# Antibody variants against a Paenibacillus DUF4265 domain-containing protein

Target, a DUF4265 domain-containing protein from Paenibacillus: MPEFMEFQLCFDEAGREIEILDVTRIGENEYRIEETPVFRPDLSLGDIIKVKEERGVYYYVETVRKSDYVKMVRLLSREAAQSPVLASFRKQVLKCGGKWETVFGGVLIIHVPKVAEQSLKAELDKITRAYGI

Starting antibody Fv, numbered sequentially along each chain: VH: QVQLVQSGAEVKKPGSSVKVSCKASGYTLTDYLSHWVRQAPGQGLEWIGVIFTSYDLTAYNQKFKGRATITADKSTSTAYMELSSLRSEDTAVYYCARTLLGESKGIAHLAVWGQGTLVTVSS VL: QIQLTQSPSSLSASVGDRVTITCSASSSVNYMYWYQQKPGKAPKAWIYKTDNLESGVPSRFSGSGSGTDYTLTISSLQPEDFATYYCQQADYPPRTFGGGTKVEIK

A model of the two together, with the target as the first chain:
Amino acid sequence: MPEFMEFQLCFDEAGREIEILDVTRIGENEYRIEETPVFRPDLSLGDIIKVKEERGVYYYVETVRKSDYVKMVRLLSREAAQSPVLASFRKQVLKCGGKWETVFGGVLIIHVPKVAEQSLKAELDKITRAYGI
Amino acid sequence: QVQLVQSGAEVKKPGSSVKVSCKASGYTLTDYLSHWVRQAPGQGLEWIGVIFTSYDLTAYNQKFKGRATITADKSTSTAYMELSSLRSEDTAVYYCARTLLGESKGIAHLAVWGQGTLVTVSS
Amino acid sequence: QIQLTQSPSSLSASVGDRVTITCSASSSVNYMYWYQQKPGKAPKAWIYKTDNLESGVPSRFSGSGSGTDYTLTISSLQPEDFATYYCQQADYPPRTFGGGTKVEIK
């Protein structure tokens, strides 16, 4: 049965490049990513990945299947992050079946379905340009 | 044991430009935020800007916007900061610093710092 | 942008004294970060996310606070604690630092 869990995903041999992600177990050593990856632009929400487990550490091996989400990443000023127009944009993202997350240092990460990419990207670019960051 | 090694000290004339490099040695992190911070003699720390190398995103302190350019070369694990139209008040030690993976979602501090590069602007 | 005001700007204390450094933000922030800098050296990450000690930081150091008011405390000052301490906010660019607190040992 699929099991939702949190694990430490490691991308380097030294164990220094670790991202803690919520995942769903799909099979032996296969997991669906359930939250936004920050440090790998090639990984997206909903991707199915294969890992290798060694001594409680999960090492990324490959992406088995790409999701239909497109990832957009921006740096926000404080003014942009607190603006009504960005708040409205975030609600629009959710309505389209997307997700958004603000992580650290003003980094906004957005996943949207491919069909919504062009219109939402244009709107996001207007917002970030208007607030000058 | 990541180390950040910066280029050597520079003496510049007003109106010129300087480009400081910052190379990671030891274990290479493939995705990071690379920051630049300066410290004028006897003064505090002043943030210049950041590059998020995986997305080629930059942000600058407004004080330096138009004069500072931050770039990175992922193949060499090297970040660069160029400051143009130099003035005497730009005399400072310039530091690179990185946020590193080690804690997901919450790492925002400048965990690793370079040794600093003294840039002296005088006529 | 968020201005951070550190207090005091400098202090002089004896070995064994309790030292408290404050950092006040002009607007609420989620966390405060602290750095130690010794003369001629780059800053070192010291305390992250308000109250977590970086690896190798002695347990006599602590951090606390929320909203606009944060502190770094040294419970029993040691000679190796001579340094300047900086607070930093990292919620949003531009990242800003406090003006620093220079700690001198009598």
């Amino acid at each position: 049965m699929p099991e939702f869990m949190e694990f430490q995903l490691c991308f380097d041999e030294a164990g220094r490049e670790i991202e803690i992600l919520d995942v769903t177990r799909i099979g032996e050593n296969e997991y669906r990513i359930e939250e936004t990856p920050v440090f790998r632009p090639d990984l997206s929400l909903g991707d199915i990945i294969k890992v290798k487990e060694e001594r409680g550490v999960y090492y990324y091996v490959e992406t088995v299947r790409k999701s239909d989400y497109v990832k957009m990443v921006r740096l926000l000023s404080r003014e942009a992050a607190q603006s009504p127009v960005l708040a409205s944009f975030r609600k629009q993202v959710l309505k389209c079946g997307g997700k958004w997350e603000t992580v650290f240092g003003g980094v906004l990460i957005i996943h949207v379905p491919k069909v919504a990419e062009q219109s939402l990207k244009a709107e996001l670019d207007k917002i970030t340009r208007a607030y000058g960051i | 044991q990541v180390q950040l090694v910066q280029s050597g000290a520079e003496v510049k004339k007003p109106g010129s430009s300087v480009k400081v490099s910052c190379k990671a040695s030891g274990y290479t992190l493939t995705d990071y935020l690379s920051h630049w911070v300066r410290q004028a003699p006897g003064q505090g720390l002043e943030w210049i800007g950041v590059i998020f190398t995986s997305y080629d995103l930059t942000a600058y302190n407004q004080k330096f916007k138009g004069r500072a350019t931050i770039t990175a070369d992922k193949s060499t694990s090297t970040a660069y900061m160029e400051l143009s139209s130099l003035r005497s008040e730009d005399t400072a030690v310039y530091y690179c610093a990185r946020t590193l993976l080690g804690e997901s979602k919450g790492i925002a501090h400048l965990a690793v710092w370079g040794q600093g590069t003294l840039v002296t602007v005088s006529s | 942008q968020i201005q951070l005001t550190q207090s005091p700007s400098s202090l002089s204390a004896s070995v064994g004294d309790r030292v408290t450094i404050t950092c006040s933000a002009s607007s609420s922030v989620n966390y405060m970060y602290w750095y130690q800098q010794k003369p001629g050296k780059a800053p070192k990450a010291w305390i992250y996310k308000t109250d977590n000690l970086e690896s190798g930081v002695p347990s006599r150091f602590s951090g606390s606070g929320s909203g606009t008011d944060y502190t770094l405390t040294i419970s029993s000052l040691q000679p190796e604690d001579f340094a300047t301490y900086y607070c930093q906010q990292a919620d949003y660019p531009p990242r800003t630092f406090g003006g620093g607190t220079k700690v001198e040992i009598k």

All structures and binding outcomes are predictions from modelled interfaces, not measurements.

(1) The predicted effect of heavy-chain Y55->D on affinity was severely detrimental. In the starting design, the first parent sequence, this CDR-H2 tyrosine lay against target P41 and V73 and formed hydrogen bonds with target K71 and the backbone of V38. The variant could not be placed reliably on the target. Aspartate might have complemented the lysine's charge, but was probably too short and polar to replace the ring.

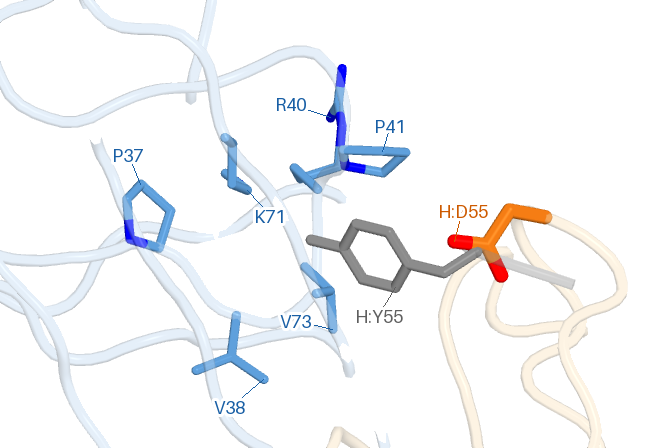
Heavy-chain Y55->D superimposed on the parent pose near target V38, P41, K71 and V73, with the old side chain gray, the new one orange and target residues blue. These views use one predicted model apiece and draw its polar contacts as dashes; a bond that most other predictions lack is treated as absent in the text.

(2) The binder was next modified through heavy-chain Y55->I, and its predicted affinity fell steeply. No dependable binding mode emerged. Isoleucine is hydrophobic but has neither a flat ring nor a hydroxyl, which suggested that nonpolar character alone was insufficient beside target P41 and V73.

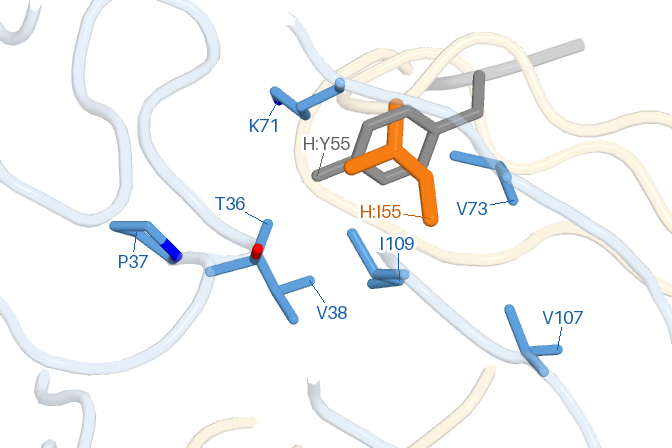
Heavy-chain Y55->I near target V38, K71, V73 and V107.

(3) Against the parent sequence, heavy-chain Y55->W was predicted to bind more weakly. Its placement was also uncertain. Tryptophan retained an aromatic surface, but its larger indole presumably could not reproduce the tyrosine's fit and hydrogen bonds to target V38 and K71.

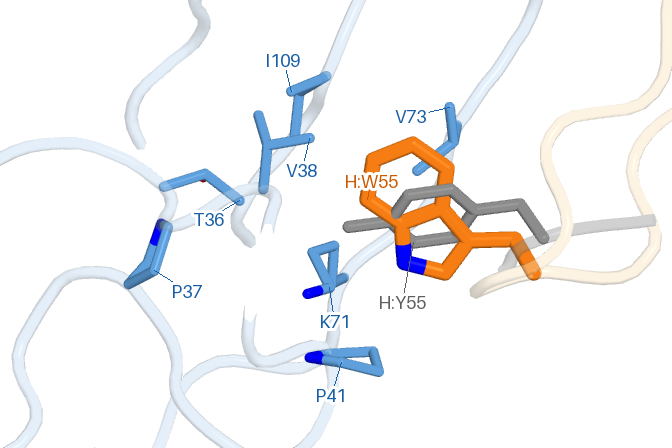
Heavy-chain Y55->W near target V38, P41, K71 and V73.

(4) The heavy-chain Y32->P variant's modelled grip on the target was tighter than before. The CDR-H1 tyrosine had made no consistent contact, whereas proline rested against F39 in a target loop, taking over a contact from heavy-chain D31. A compact nonpolar ring may have suited the phenylalanine better than an aspartate did, and proline may also have stiffened CDR-H1. The variant became the parent sequence.

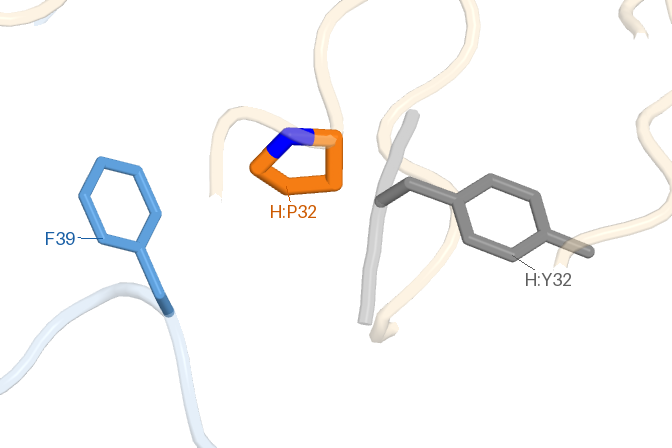
Heavy-chain Y32->P beside target F39.

(5) Given heavy-chain Y55->E, predicted binding dropped sharply. In the new parent, the tyrosine kept its hydrogen bonds and lay against target P41, K71 and V73. The variant gave no trustworthy complex. Glutamate reaches farther than aspartate, but a flexible, charged side chain was apparently still a poor match for this largely nonpolar patch.

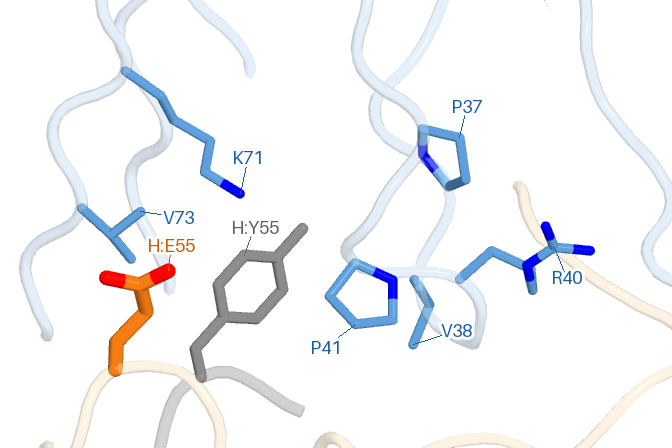
Heavy-chain Y55->E near target V38, R40, P41, K71 and V73.

(6) No appreciable effect on affinity was predicted for heavy-chain T30->N. The CDR-H1 threonine had leaned on target F39, while asparagine only grazed I18 and E19 in a target strand. The threonine's contact therefore seemed dispensable, although the parent sequence was retained.

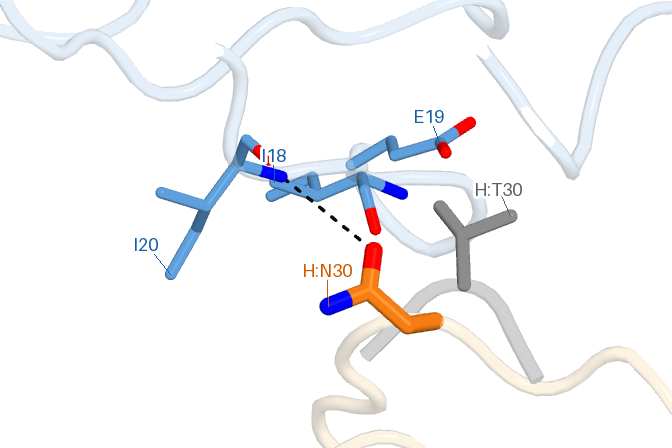
Heavy-chain T30->N near target I18, E19 and I20, with the parent superimposed on the new pose.

(7) When the binder was modified through heavy-chain L33->F, its computed affinity held about steady. The larger CDR-H1 side chain kept leucine's contact with target F104 and also reached V107. Elsewhere, heavy-chain T30 met target E17, but heavy-chain Y27 and L101 parted from target R16 and F104, respectively. Gains and losses plausibly cancelled, and the mutation was not kept.

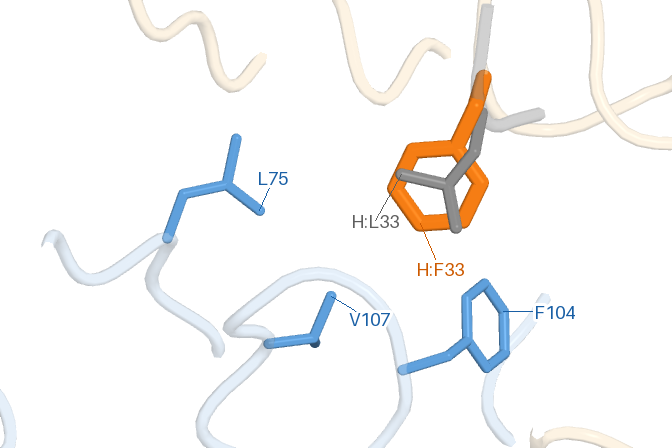
Heavy-chain L33->F near target L75, F104 and V107.

(8) Compared with the parent sequence, which now carried heavy-chain P32, heavy-chain Y55->I was predicted to bind far more weakly. Again the model found no convincing orientation. The proline evidently could not compensate for removing the tyrosine from target V38, P41, K71 and V73.

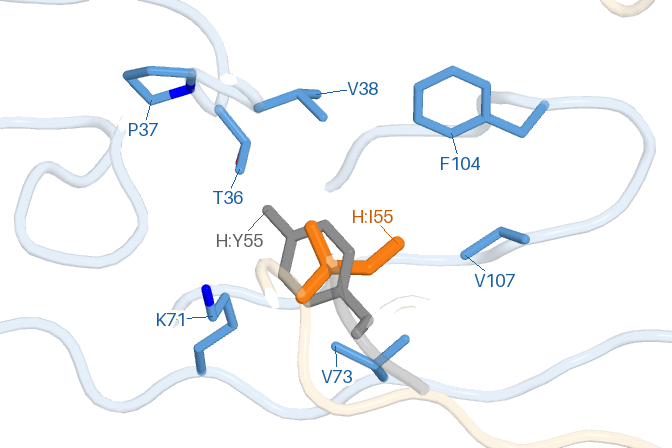
Heavy-chain Y55->I near target V38, K71, V73 and F104.

(9) The light-chain A90->L variant's predicted grip was looser than the parent's. Both side chains at this CDR-L3 position merely brushed target G105. Heavy-chain T30 gained contact with target E17, and light-chain R95 gained a hydrogen bond to the target G105 backbone, so the contacts did not explain the decline. Alanine was retained.

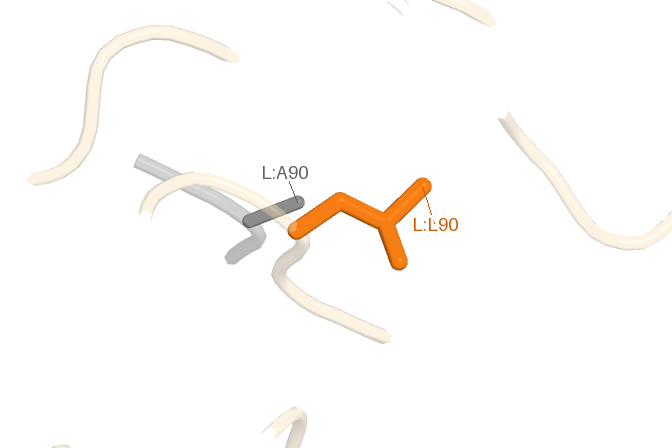
Light-chain A90->L, with no target residue close enough to be drawn.

(10) With light-chain D91->N, modelled binding dropped. The CDR-L3 aspartate had only skirted target G105 and G106, whereas the neutral asparagine met target R78 in a shifted pose. Heavy-chain I107 gained contact with target F104, but heavy-chain K105 lost its salt bridges to target E19 and E35 and its contact with V38. Those CDR-H3 losses may have outweighed the gains, and the parent sequence stood.

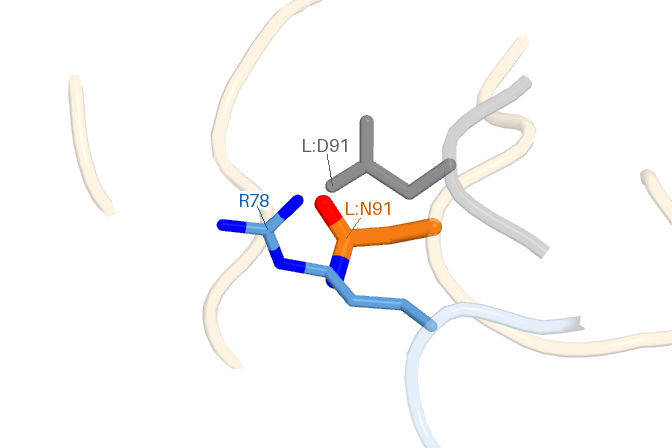
Light-chain D91->N beside target R78, with the parent superimposed on the new pose.

(11) The expected effect of heavy-chain Y55->W on affinity, this time alongside heavy-chain P32, was strongly detrimental. Without a reliable complex, the new contacts could not be assigned. Since acidic, aliphatic and larger aromatic replacements had all fared poorly, the site around target P41, K71 and V73 appeared to favor tyrosine's particular combination of size, ring and hydroxyl.

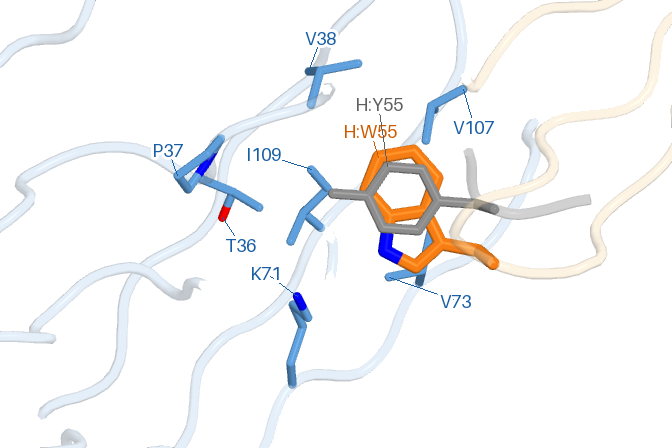
Heavy-chain Y55->W near target V38, K71, V73 and V107.

(12) The binder was modified through heavy-chain Y27->Q and G106->S together, and its predicted affinity rose. In CDR-H1, tyrosine had rested on target R16 and hydrogen-bonded to the G15 backbone, while glutamine made only glancing contact with these residues and target I18. In CDR-H3, neither glycine nor serine engaged the target consistently. The contacts thus left the gain unexplained, and neither mutation could be credited alone. Both entered the parent sequence.

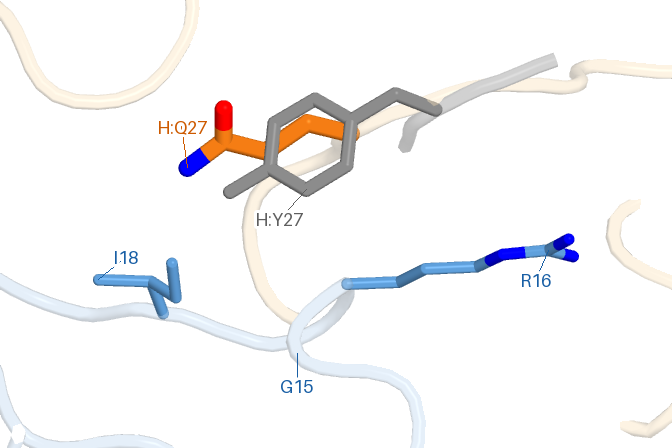
Heavy-chain Y27->Q near target G15, R16 and I18.

(13) Relative to that parent sequence, light-chain R95->Y was computed to bind more strongly. The CDR-L3 arginine had hydrogen-bonded to the backbone of target F104. Tyrosine instead bonded to the backbone of target G105 and lay against that residue, whose lack of a side chain probably let the ring approach closely.

The pose also shifted, which may have contributed. Heavy-chain L33 moved from target F104 to F39, and heavy-chain L101 and S106 reached target E17 and F104, respectively. Heavy-chain L29 lost target I18, and heavy-chain F52 lost target V38. The mutation was carried forward.

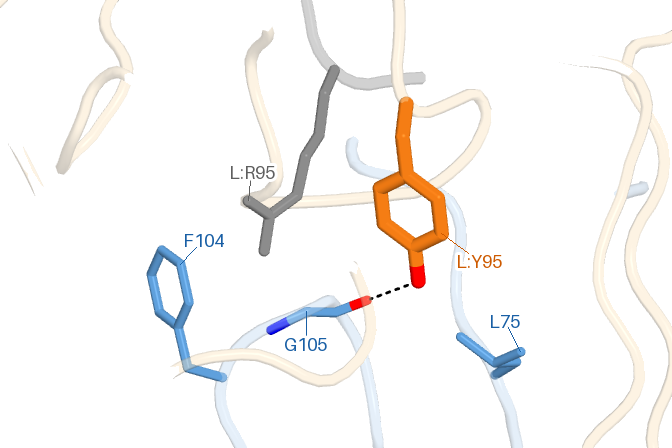
Light-chain R95->Y near target L75, F104 and G105.

(14) The light-chain Y92->L variant's predicted grip was looser than before. The CDR-L3 tyrosine had spanned target loop residues S77 and G106 and helical residues R78 and A81, but leucine reached only the helix. Light-chain Y95 also ceased to lie against target G105, although heavy-chain F52 gained contact with target V107. The broader ring probably bridged this surface better, and it was retained.

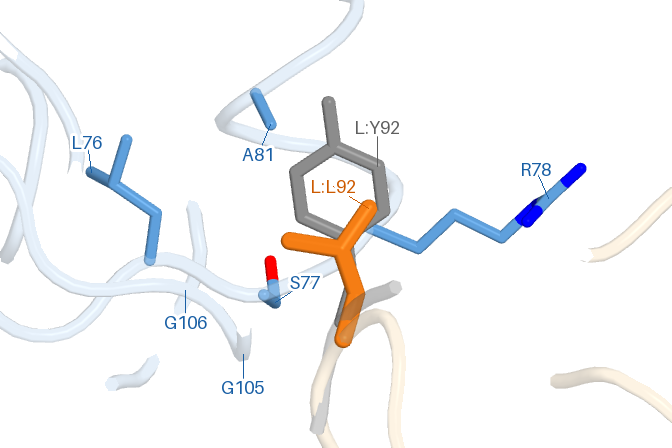
Light-chain Y92->L near target S77, R78, A81 and G106.

The best design was variant 13, which combined heavy-chain Y27->Q, Y32->P and G106->S with light-chain R95->Y. It was predicted to bind far better than the starting design, and its interface was modelled with moderate confidence.

Final sequence: VH: QVQLVQSGAEVKKPGSSVKVSCKASGQTLTDPLSHWVRQAPGQGLEWIGVIFTSYDLTAYNQKFKGRATITADKSTSTAYMELSSLRSEDTAVYYCARTLLGESKSIAHLAVWGQGTLVTVSS VL: QIQLTQSPSSLSASVGDRVTITCSASSSVNYMYWYQQKPGKAPKAWIYKTDNLESGVPSRFSGSGSGTDYTLTISSLQPEDFATYYCQQADYPPYTFGGGTKVEIK

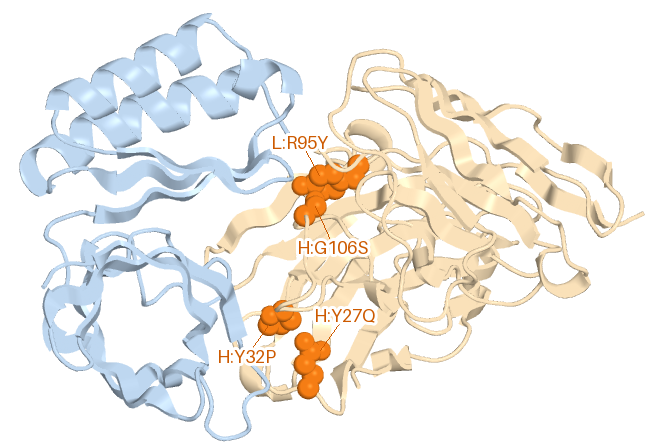
The final complex, with the target pale blue, the binder pale orange and side chains that differ from the start shown as orange spheres.

For this target, the predictions most clearly favored tyrosine at heavy-chain 55, with its ring against target P41, K71 and V73 and a hydrogen bond to K71. They also favored tyrosines at light-chain 92, spanning the target helix and nearby loops, and light-chain 95, against the target G105 backbone. Proline was preferred to tyrosine at heavy-chain 32, although in the final model it was heavy-chain L33 and L101 that covered target F39. Heavy-chain Q27 and S106 were supported only as a pair.

Asparagine at heavy-chain 30 and phenylalanine at heavy-chain 33 were tolerated without benefit. The predictions argued against leucine at light-chain 90 or 92, asparagine in place of light-chain D91 and, above all, an acidic, aliphatic or bulkier aromatic replacement for heavy-chain Y55.